# A nanobody against a Rhodospirillales STAS domain

A phenylalanine sits in a loop of this target, a STAS domain-containing protein from Rhodospirillales, with strand and helix surfaces nearby. The binder is a nanobody, numbered sequentially along its chain. All structures here are computed, and every verdict on binding is a prediction rather than a measurement.

Target: MDYAFTTIEGCDGILLSGRCTYEDGTRFHDMLRDWDFAASPKVPIDLRFVTFIDSAAIGMMFILANRCREAGGHIIASGAAPHILRALRRAALDRYMEFR

Starting nanobody: QVQLQESGGGLVQAGGSLRLSCAASGSILRIATAGWYRQAPGKEREFVAAIDSDGDTRYADSVKGRFTISRDNAKNTVYLQMNSLKPEDTAVYYCAVVVSGRRSLLYWGQGTQVTVSS

Backbone model:
Amino acid sequence: MDYAFTTIEGCDGILLSGRCTYEDGTRFHDMLRDWDFAASPKVPIDLRFVTFIDSAAIGMMFILANRCREAGGHIIASGAAPHILRALRRAALDRYMEFR
Amino acid sequence: QVQLQESGGGLVQAGGSLRLSCAASGSILRIATAGWYRQAPGKEREFVAAIDSDGDTRYADSVKGRFTISRDNAKNTVYLQMNSLKPEDTAVYYCAVVVSGRRSLLYWGQGTQVTVSS
Repeated sequence: MDYAFTTIEGCDGILLSGRCTYEDGTRFHDMLRDWDFAASPKVPIDLRFVTFIDSAAIGMMFILANRCREAGGHIIASGAAPHILRALRRAALDRYMEFR
Repeated sequence: QVQLQESGGGLVQAGGSLRLSCAASGSILRIATAGWYRQAPGKEREFVAAIDSDGDTRYADSVKGRFTISRDNAKNTVYLQMNSLKPEDTAVYYCAVVVSGRRSLLYWGQGTQVTVSS
């Protein structure tokens, strides 16, 4: 998994790329540490380059959504390939973030 | 800064083949994940293929078995080999590249037209 902090539709946001798996725990924690949850009420996440996601990485996405909600914000995830979006919706992640 | 140069688009008959290239140039380059999207007239941009830094690949169902994404890290170039082309593959094809750095950056190509005639 690679992550980039970038501007998405005029807001500071996060691009995720590559295979998001149980092996990415350290990189995920680095991302959470470095992201300023208090600075933005909306967090756009770009999923265009996510090639694979497993159940552990979906759990990491729930952690991200909870951290954002605790800071008074919410996540707008966009650009997921159809098969990735289907996996995220099957796990009910759409109850914790908006998919576009 | 990083610059992307796309090539290989054009007009081809159904059943034919094209190879798209996306060459990245600039300062220090480390391509993490790269991919191809396409946009047909009147449709939203759709995912085609991606390749990550480990060489693992993803394909849209509509192109599996016909398209192959690959990369040449020495040339900082990403390829899309398109075989058994169909009129439904007609679109503008965009390459997109995540470049590793202090913060990774996303770059998009300008798009190259692929037209498949019957």

At the outset, the target's phenylalanine, F49, lies against the binder's T33, Y37, A96 and V98. Changes are always in the binder, and each mutant is built on and compared with the best design so far, the incumbent.

## The target's first strand and its neighbours

S100->R replaces a CDR3 serine that grazes the target's D2. It leaves predicted binding about the same and is not kept. The arginine forms a salt bridge with D2 but sits near the target's R27, so repulsion may offset the gain.

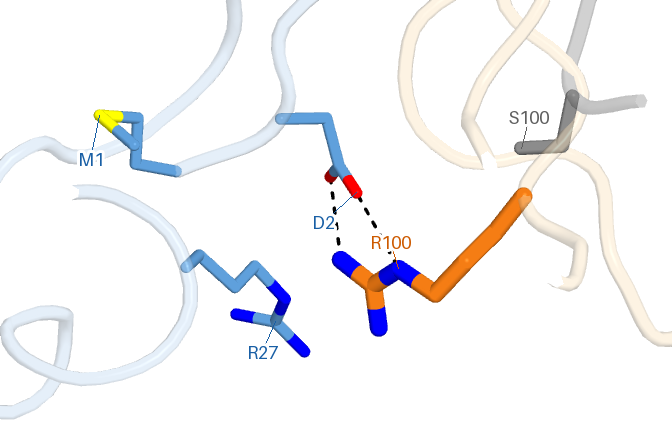
S100->R near target M1, D2 and R27, with the old side chain gray, the new one orange and target residues blue. The close-ups each come from a single predicted structure, whose polar contacts are dashed; a bond that most other predictions lack is treated as absent in the text.

D52->H + S104->Y alters a CDR2 aspartate brushing target G18, R19 and T51, and a CDR3 serine brushing Y3 and A4. Once the pair is introduced, the modelled interaction weakens. No reliable pose emerges, and either ring could be too bulky.

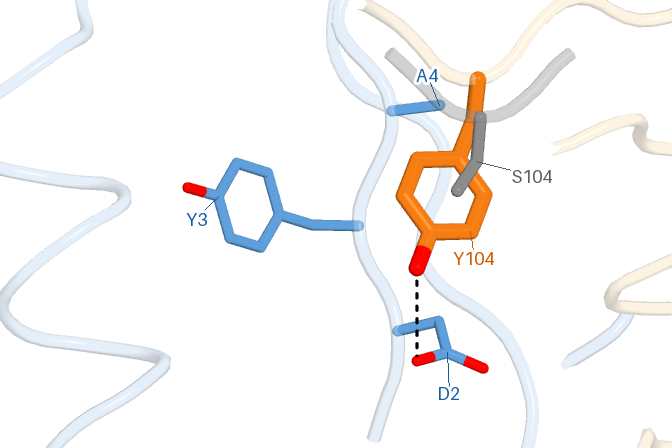
S104->Y beside target D2, Y3 and A4.

A32->Y + T33->W enlarges neighbours in CDR1. A32 rests on target D2, while T33 packs against S17 and F49 and hydrogen-bonds to the G18 backbone. Think of this as a downgrade to predicted binding. The placement becomes uncertain, perhaps through crowding.

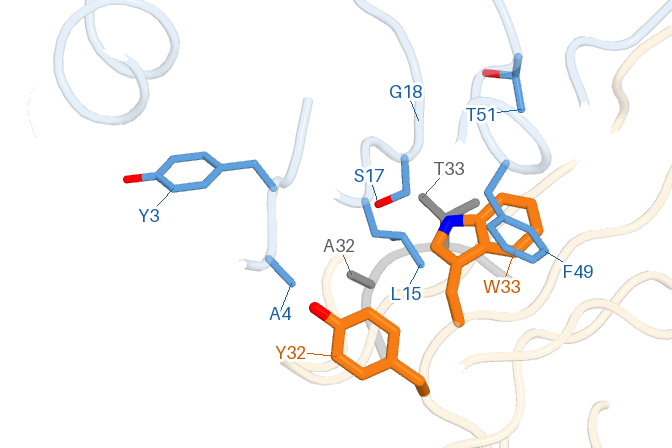
A32->Y + T33->W with target Y3, A4, L15, S17, G18, F49 and T51.

L106->K changes a CDR3 leucine lying against target L15. If we introduce it, we see looser predicted binding and no dependable pose. A charged amine is probably a poor partner for that hydrophobic side chain.

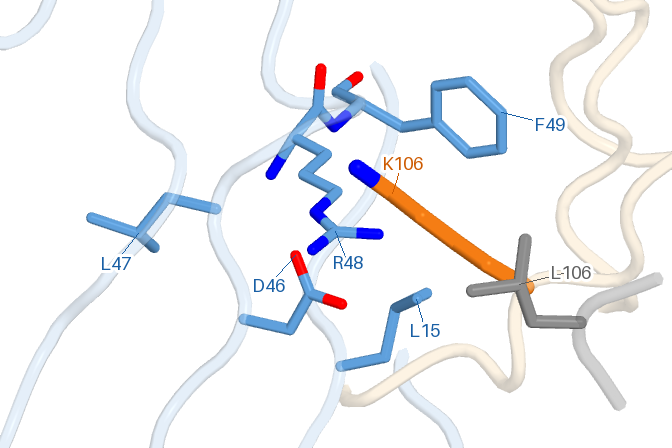
L106->K, laid onto the earlier design's pose, with target L15, D46, L47, R48 and F49.

A32->G removes the CDR1 methyl that rests on target D2. It strengthens predicted binding and becomes the incumbent. Glycine hardly reaches D2, but the binder's V98 and S104 now pack there and S100 hydrogen-bonds to it. Losing the methyl seems to let CDR3 settle around the aspartate.

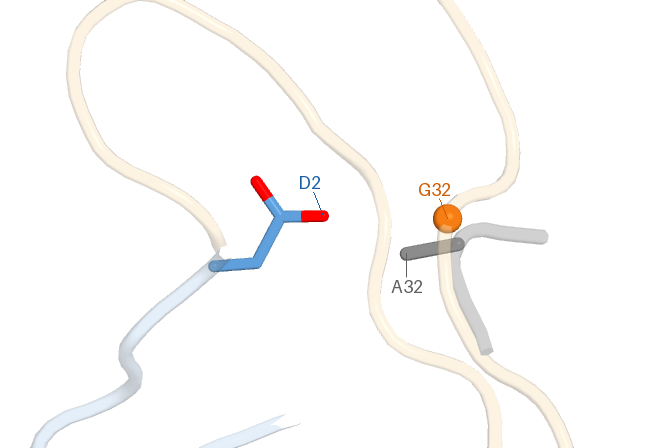
A32->G next to target D2.

G32->M + G101->A replaces that glycine, still skimming target D2, and a CDR3 glycine whose backbone hydrogen-bonds to R27. With these changes, the modelled interaction weakens sharply and the pose is unresolved. Methionine may refill the space by D2, or alanine may strain the loop.

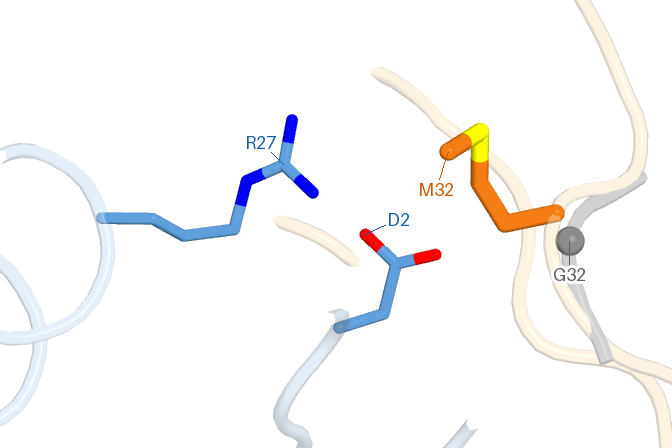
G32->M with target D2 and R27.

## The loops around R19 and F49

D52->N turns a CDR2 acid, now packed against and hydrogen-bonded to target T51, into an amide. This is a large downgrade to predicted binding, with no trustworthy pose. Size barely changes, so the carboxylate probably matters, as a hydrogen-bond acceptor or as a negative charge near the target's R19.

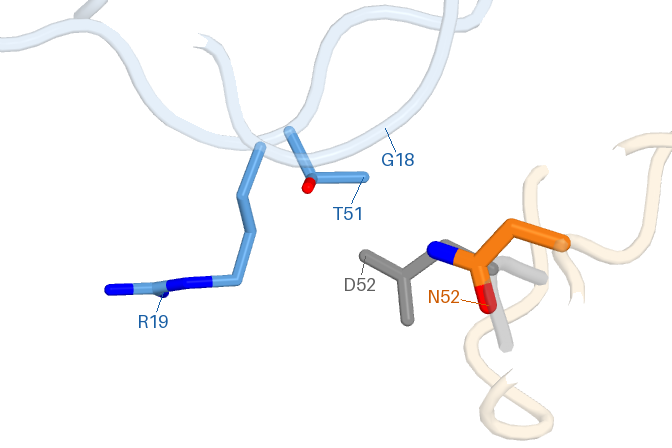
D52->N with target G18, R19 and T51.

T33->W, this time alone, replaces the threonine touching target S17, F49 and the G18 backbone. We see far looser predicted binding and no settled placement. Tryptophan suffices to do damage here, plausibly because it loses the hydroxyl and overfills the space.

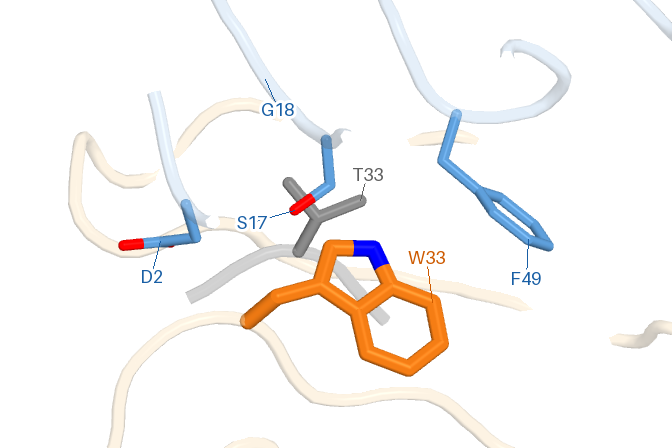
T33->W with target D2, S17, G18 and F49.

A34->Y + D54->E changes a CDR1 alanine at the edge of target F49 and a CDR2 aspartate leaning on R19. The pair leaves predicted binding essentially unchanged, so the incumbent stays. Tyrosine finds no lasting contact and glutamate still leans on R19. The binder's R103 gains packing on Y3 and F5, without evident benefit.

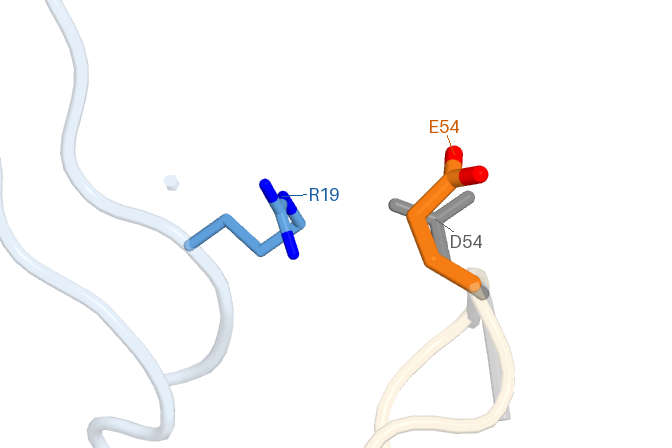
D54->E beside target R19.

## CDR3, from the helix to the phenylalanine

G101->D + R103->Y replaces the glycine bonded to target R27 and an arginine salt-bridged to D34. Once both are in, the modelled interaction weakens greatly and no clear pose remains. Trading a positive charge for a negative one near the helix's aspartates could be responsible, as could losing glycine's flexibility.

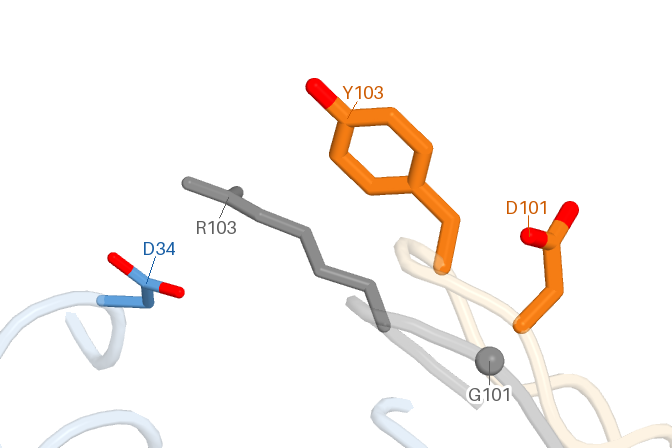
G101->D + R103->Y with target D34.

A96->L lengthens a side chain at the base of CDR3 that packs against target F49. Think of it as an upgrade to predicted binding, and the new incumbent. Leucine keeps that contact and presumably covers the ring better. Further along, the binder's R102 gains a backbone hydrogen bond to Y3 and a salt bridge with D34, while R103 packs on Y3.

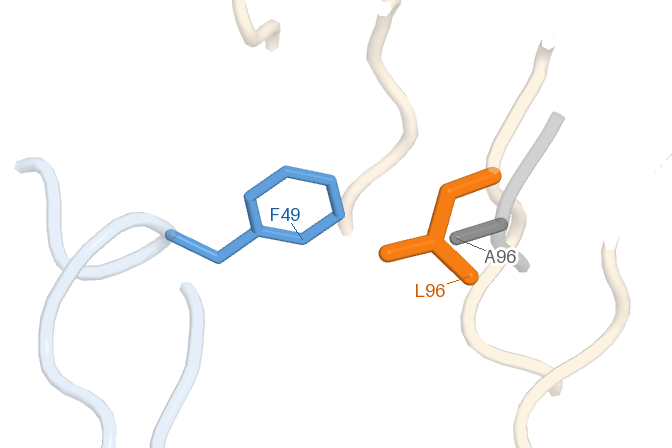
A96->L against target F49.

G101->W + R103->H again replaces the glycine at target R27 and the arginine, which now lies on Y3 and F5 while pairing with D34. We see much looser predicted binding, without a credible pose. Histidine lacks arginine's reach and dependable charge, and tryptophan may not fit the turn, but their effects cannot be separated.

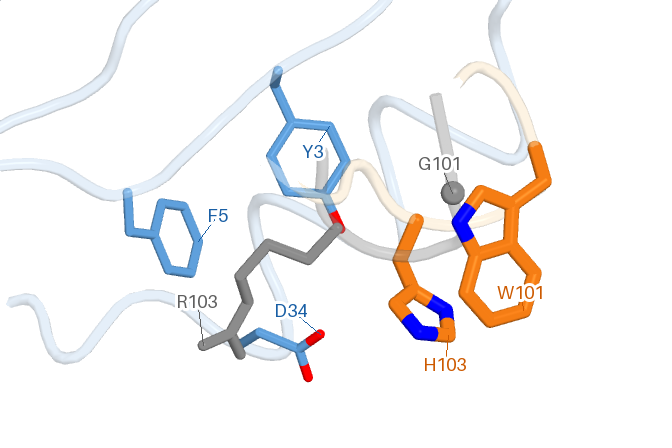
G101->W + R103->H with target Y3, F5 and D34.

S100->A removes the hydroxyl that hydrogen-bonds to target D2. It greatly weakens predicted binding. Alanine scarcely meets D2, and the binder's R102 loses its bonds to Y3 and D34. A polar link to D2 appears to steady this whole stretch of CDR3.

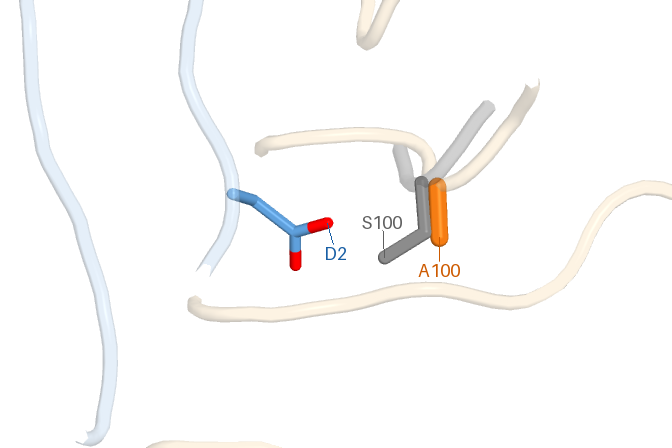
S100->A next to target D2.

## CDR2 and the two flanks of F49

A34->M + R58->N changes the alanine bordering target F49 and a CDR2 arginine that packs on R48 and A81 and hydrogen-bonds to the backbones of R48 and G79. Once they are introduced, the modelled interaction strengthens, and both are carried forward. Methionine still only grazes F49, whereas asparagine bonds to the R48 and V50 backbones and packs on T51. A short, neutral amide may suit this loop better than a positive charge beside R48, though neither change is tested alone.

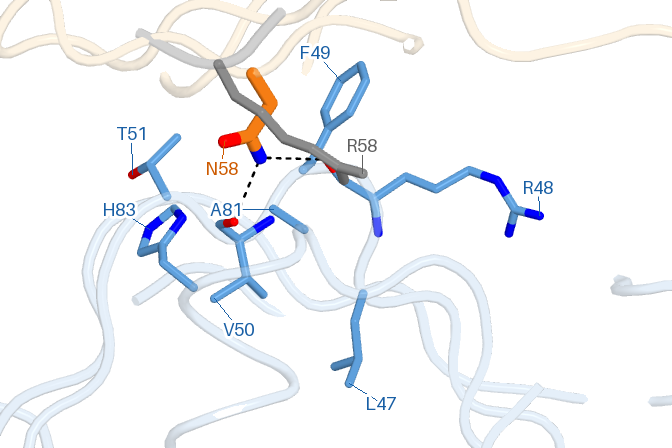
R58->N with target L47, R48, F49, V50, T51, A81 and H83.

S53->T + S100->R alters a CDR2 serine with no persistent target contact and the serine bonded to target D2. This is an upgrade to predicted binding and becomes the incumbent. Threonine makes no stable contact either. Arginine packs against D2 and forms a salt bridge, still near R27, while the binder's V98 and S104 let go of D2. Since S100->R was neutral earlier, the gain may depend on the intervening changes or on threonine, and the contacts do not say which.

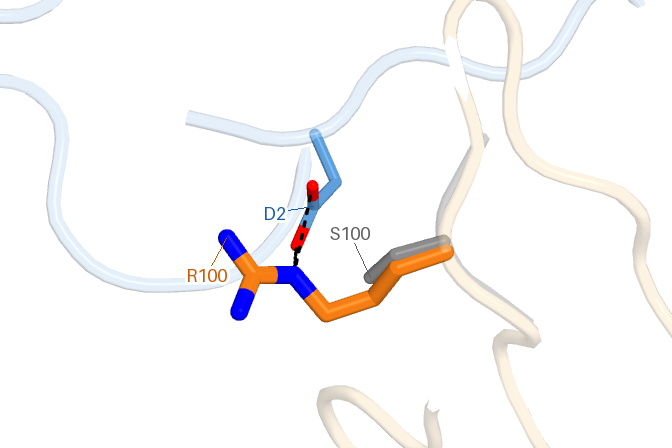
S100->R beside target D2.

V98->G + L106->W changes CDR3 at a valine on target F49 and a leucine spanning A4, T6 and L15. If we introduce both, we see far looser predicted binding. Glycine loses hold of the target, while tryptophan shifts to L15, S17 and F49. The ring apparently cannot replace the aliphatic packing lost, though either change could be at fault.

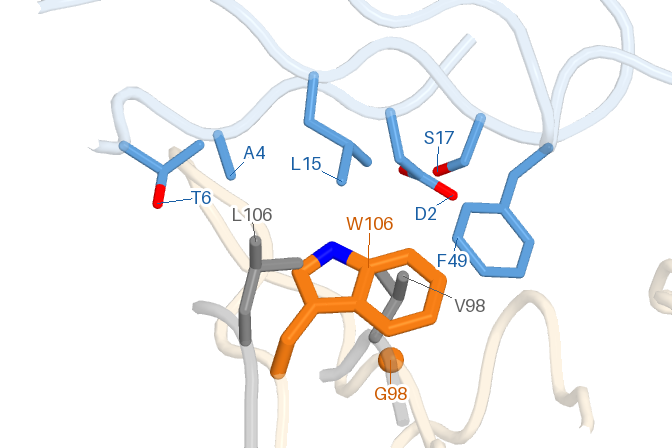
V98->G + L106->W with target D2, A4, T6, L15, S17 and F49.

D52->G + N58->V replaces the aspartate bonded to target T51 and the asparagine that bonds to the R48 and V50 backbones and now touches A81. The pair severely weakens predicted binding and leaves the pose undetermined. Neither replacement can make side-chain hydrogen bonds, which likely costs CDR2 its grip.

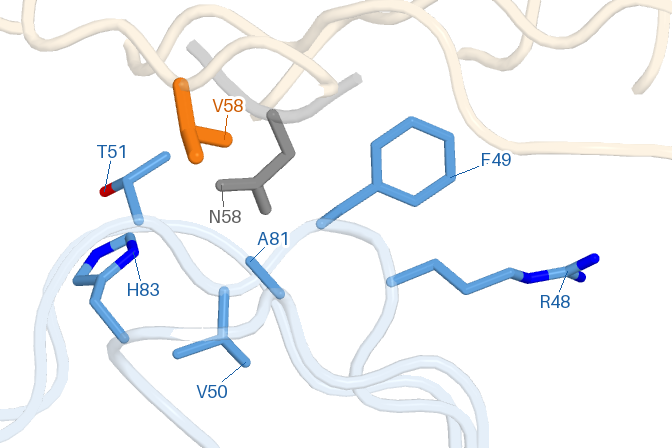
N58->V with target R48, F49, V50, T51, A81 and H83.

## The interface as a whole

The best design carries A32->G + A34->M + S53->T + R58->N + A96->L + S100->R. It is predicted to bind far better than the start, with a confidently modelled interface.

Final nanobody: QVQLQESGGGLVQAGGSLRLSCAASGSILRIGTMGWYRQAPGKEREFVAAIDTDGDTNYADSVKGRFTISRDNAKNTVYLQMNSLKPEDTAVYYCLVVVRGRRSLLYWGQGTQVTVSS

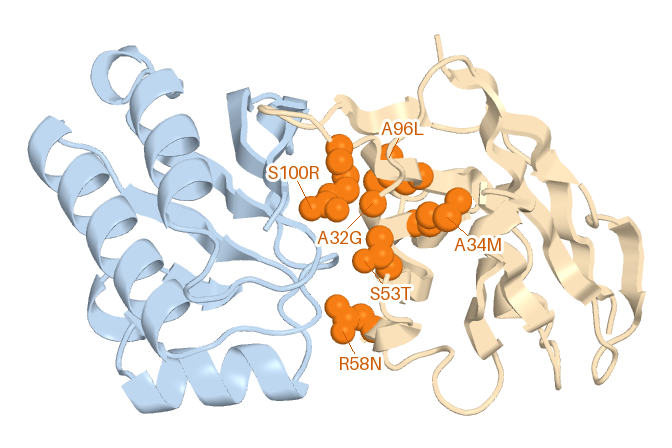
The final complex, with the target pale blue, the binder pale orange and side chains differing from the start as orange spheres.

The predictions favor enclosing target F49 with the binder's T33, Y37, F47, A50, L96 and V98, while L106 offers a hydrophobic side chain to A4, T6 and L15. Around this core they favor specific polar partners: T33 for the G18 backbone, D52 for T51, N58 for the R48 and V50 backbones, and acids at binder positions 54 and 56 for R19.

Target D2 seems to want room at binder position 32 and a hydrogen-bond donor at 100. In CDR3, the favored arrangement keeps G101 against target R27, R102 paired with D30 and D34, and R103 on Y3 and F5, although 101 and 103 are only varied in pairs and 102 is never varied. The predictions argue against tryptophan at binder position 33, lysine at 106, alanine at 100 and even a conservative amide at 52.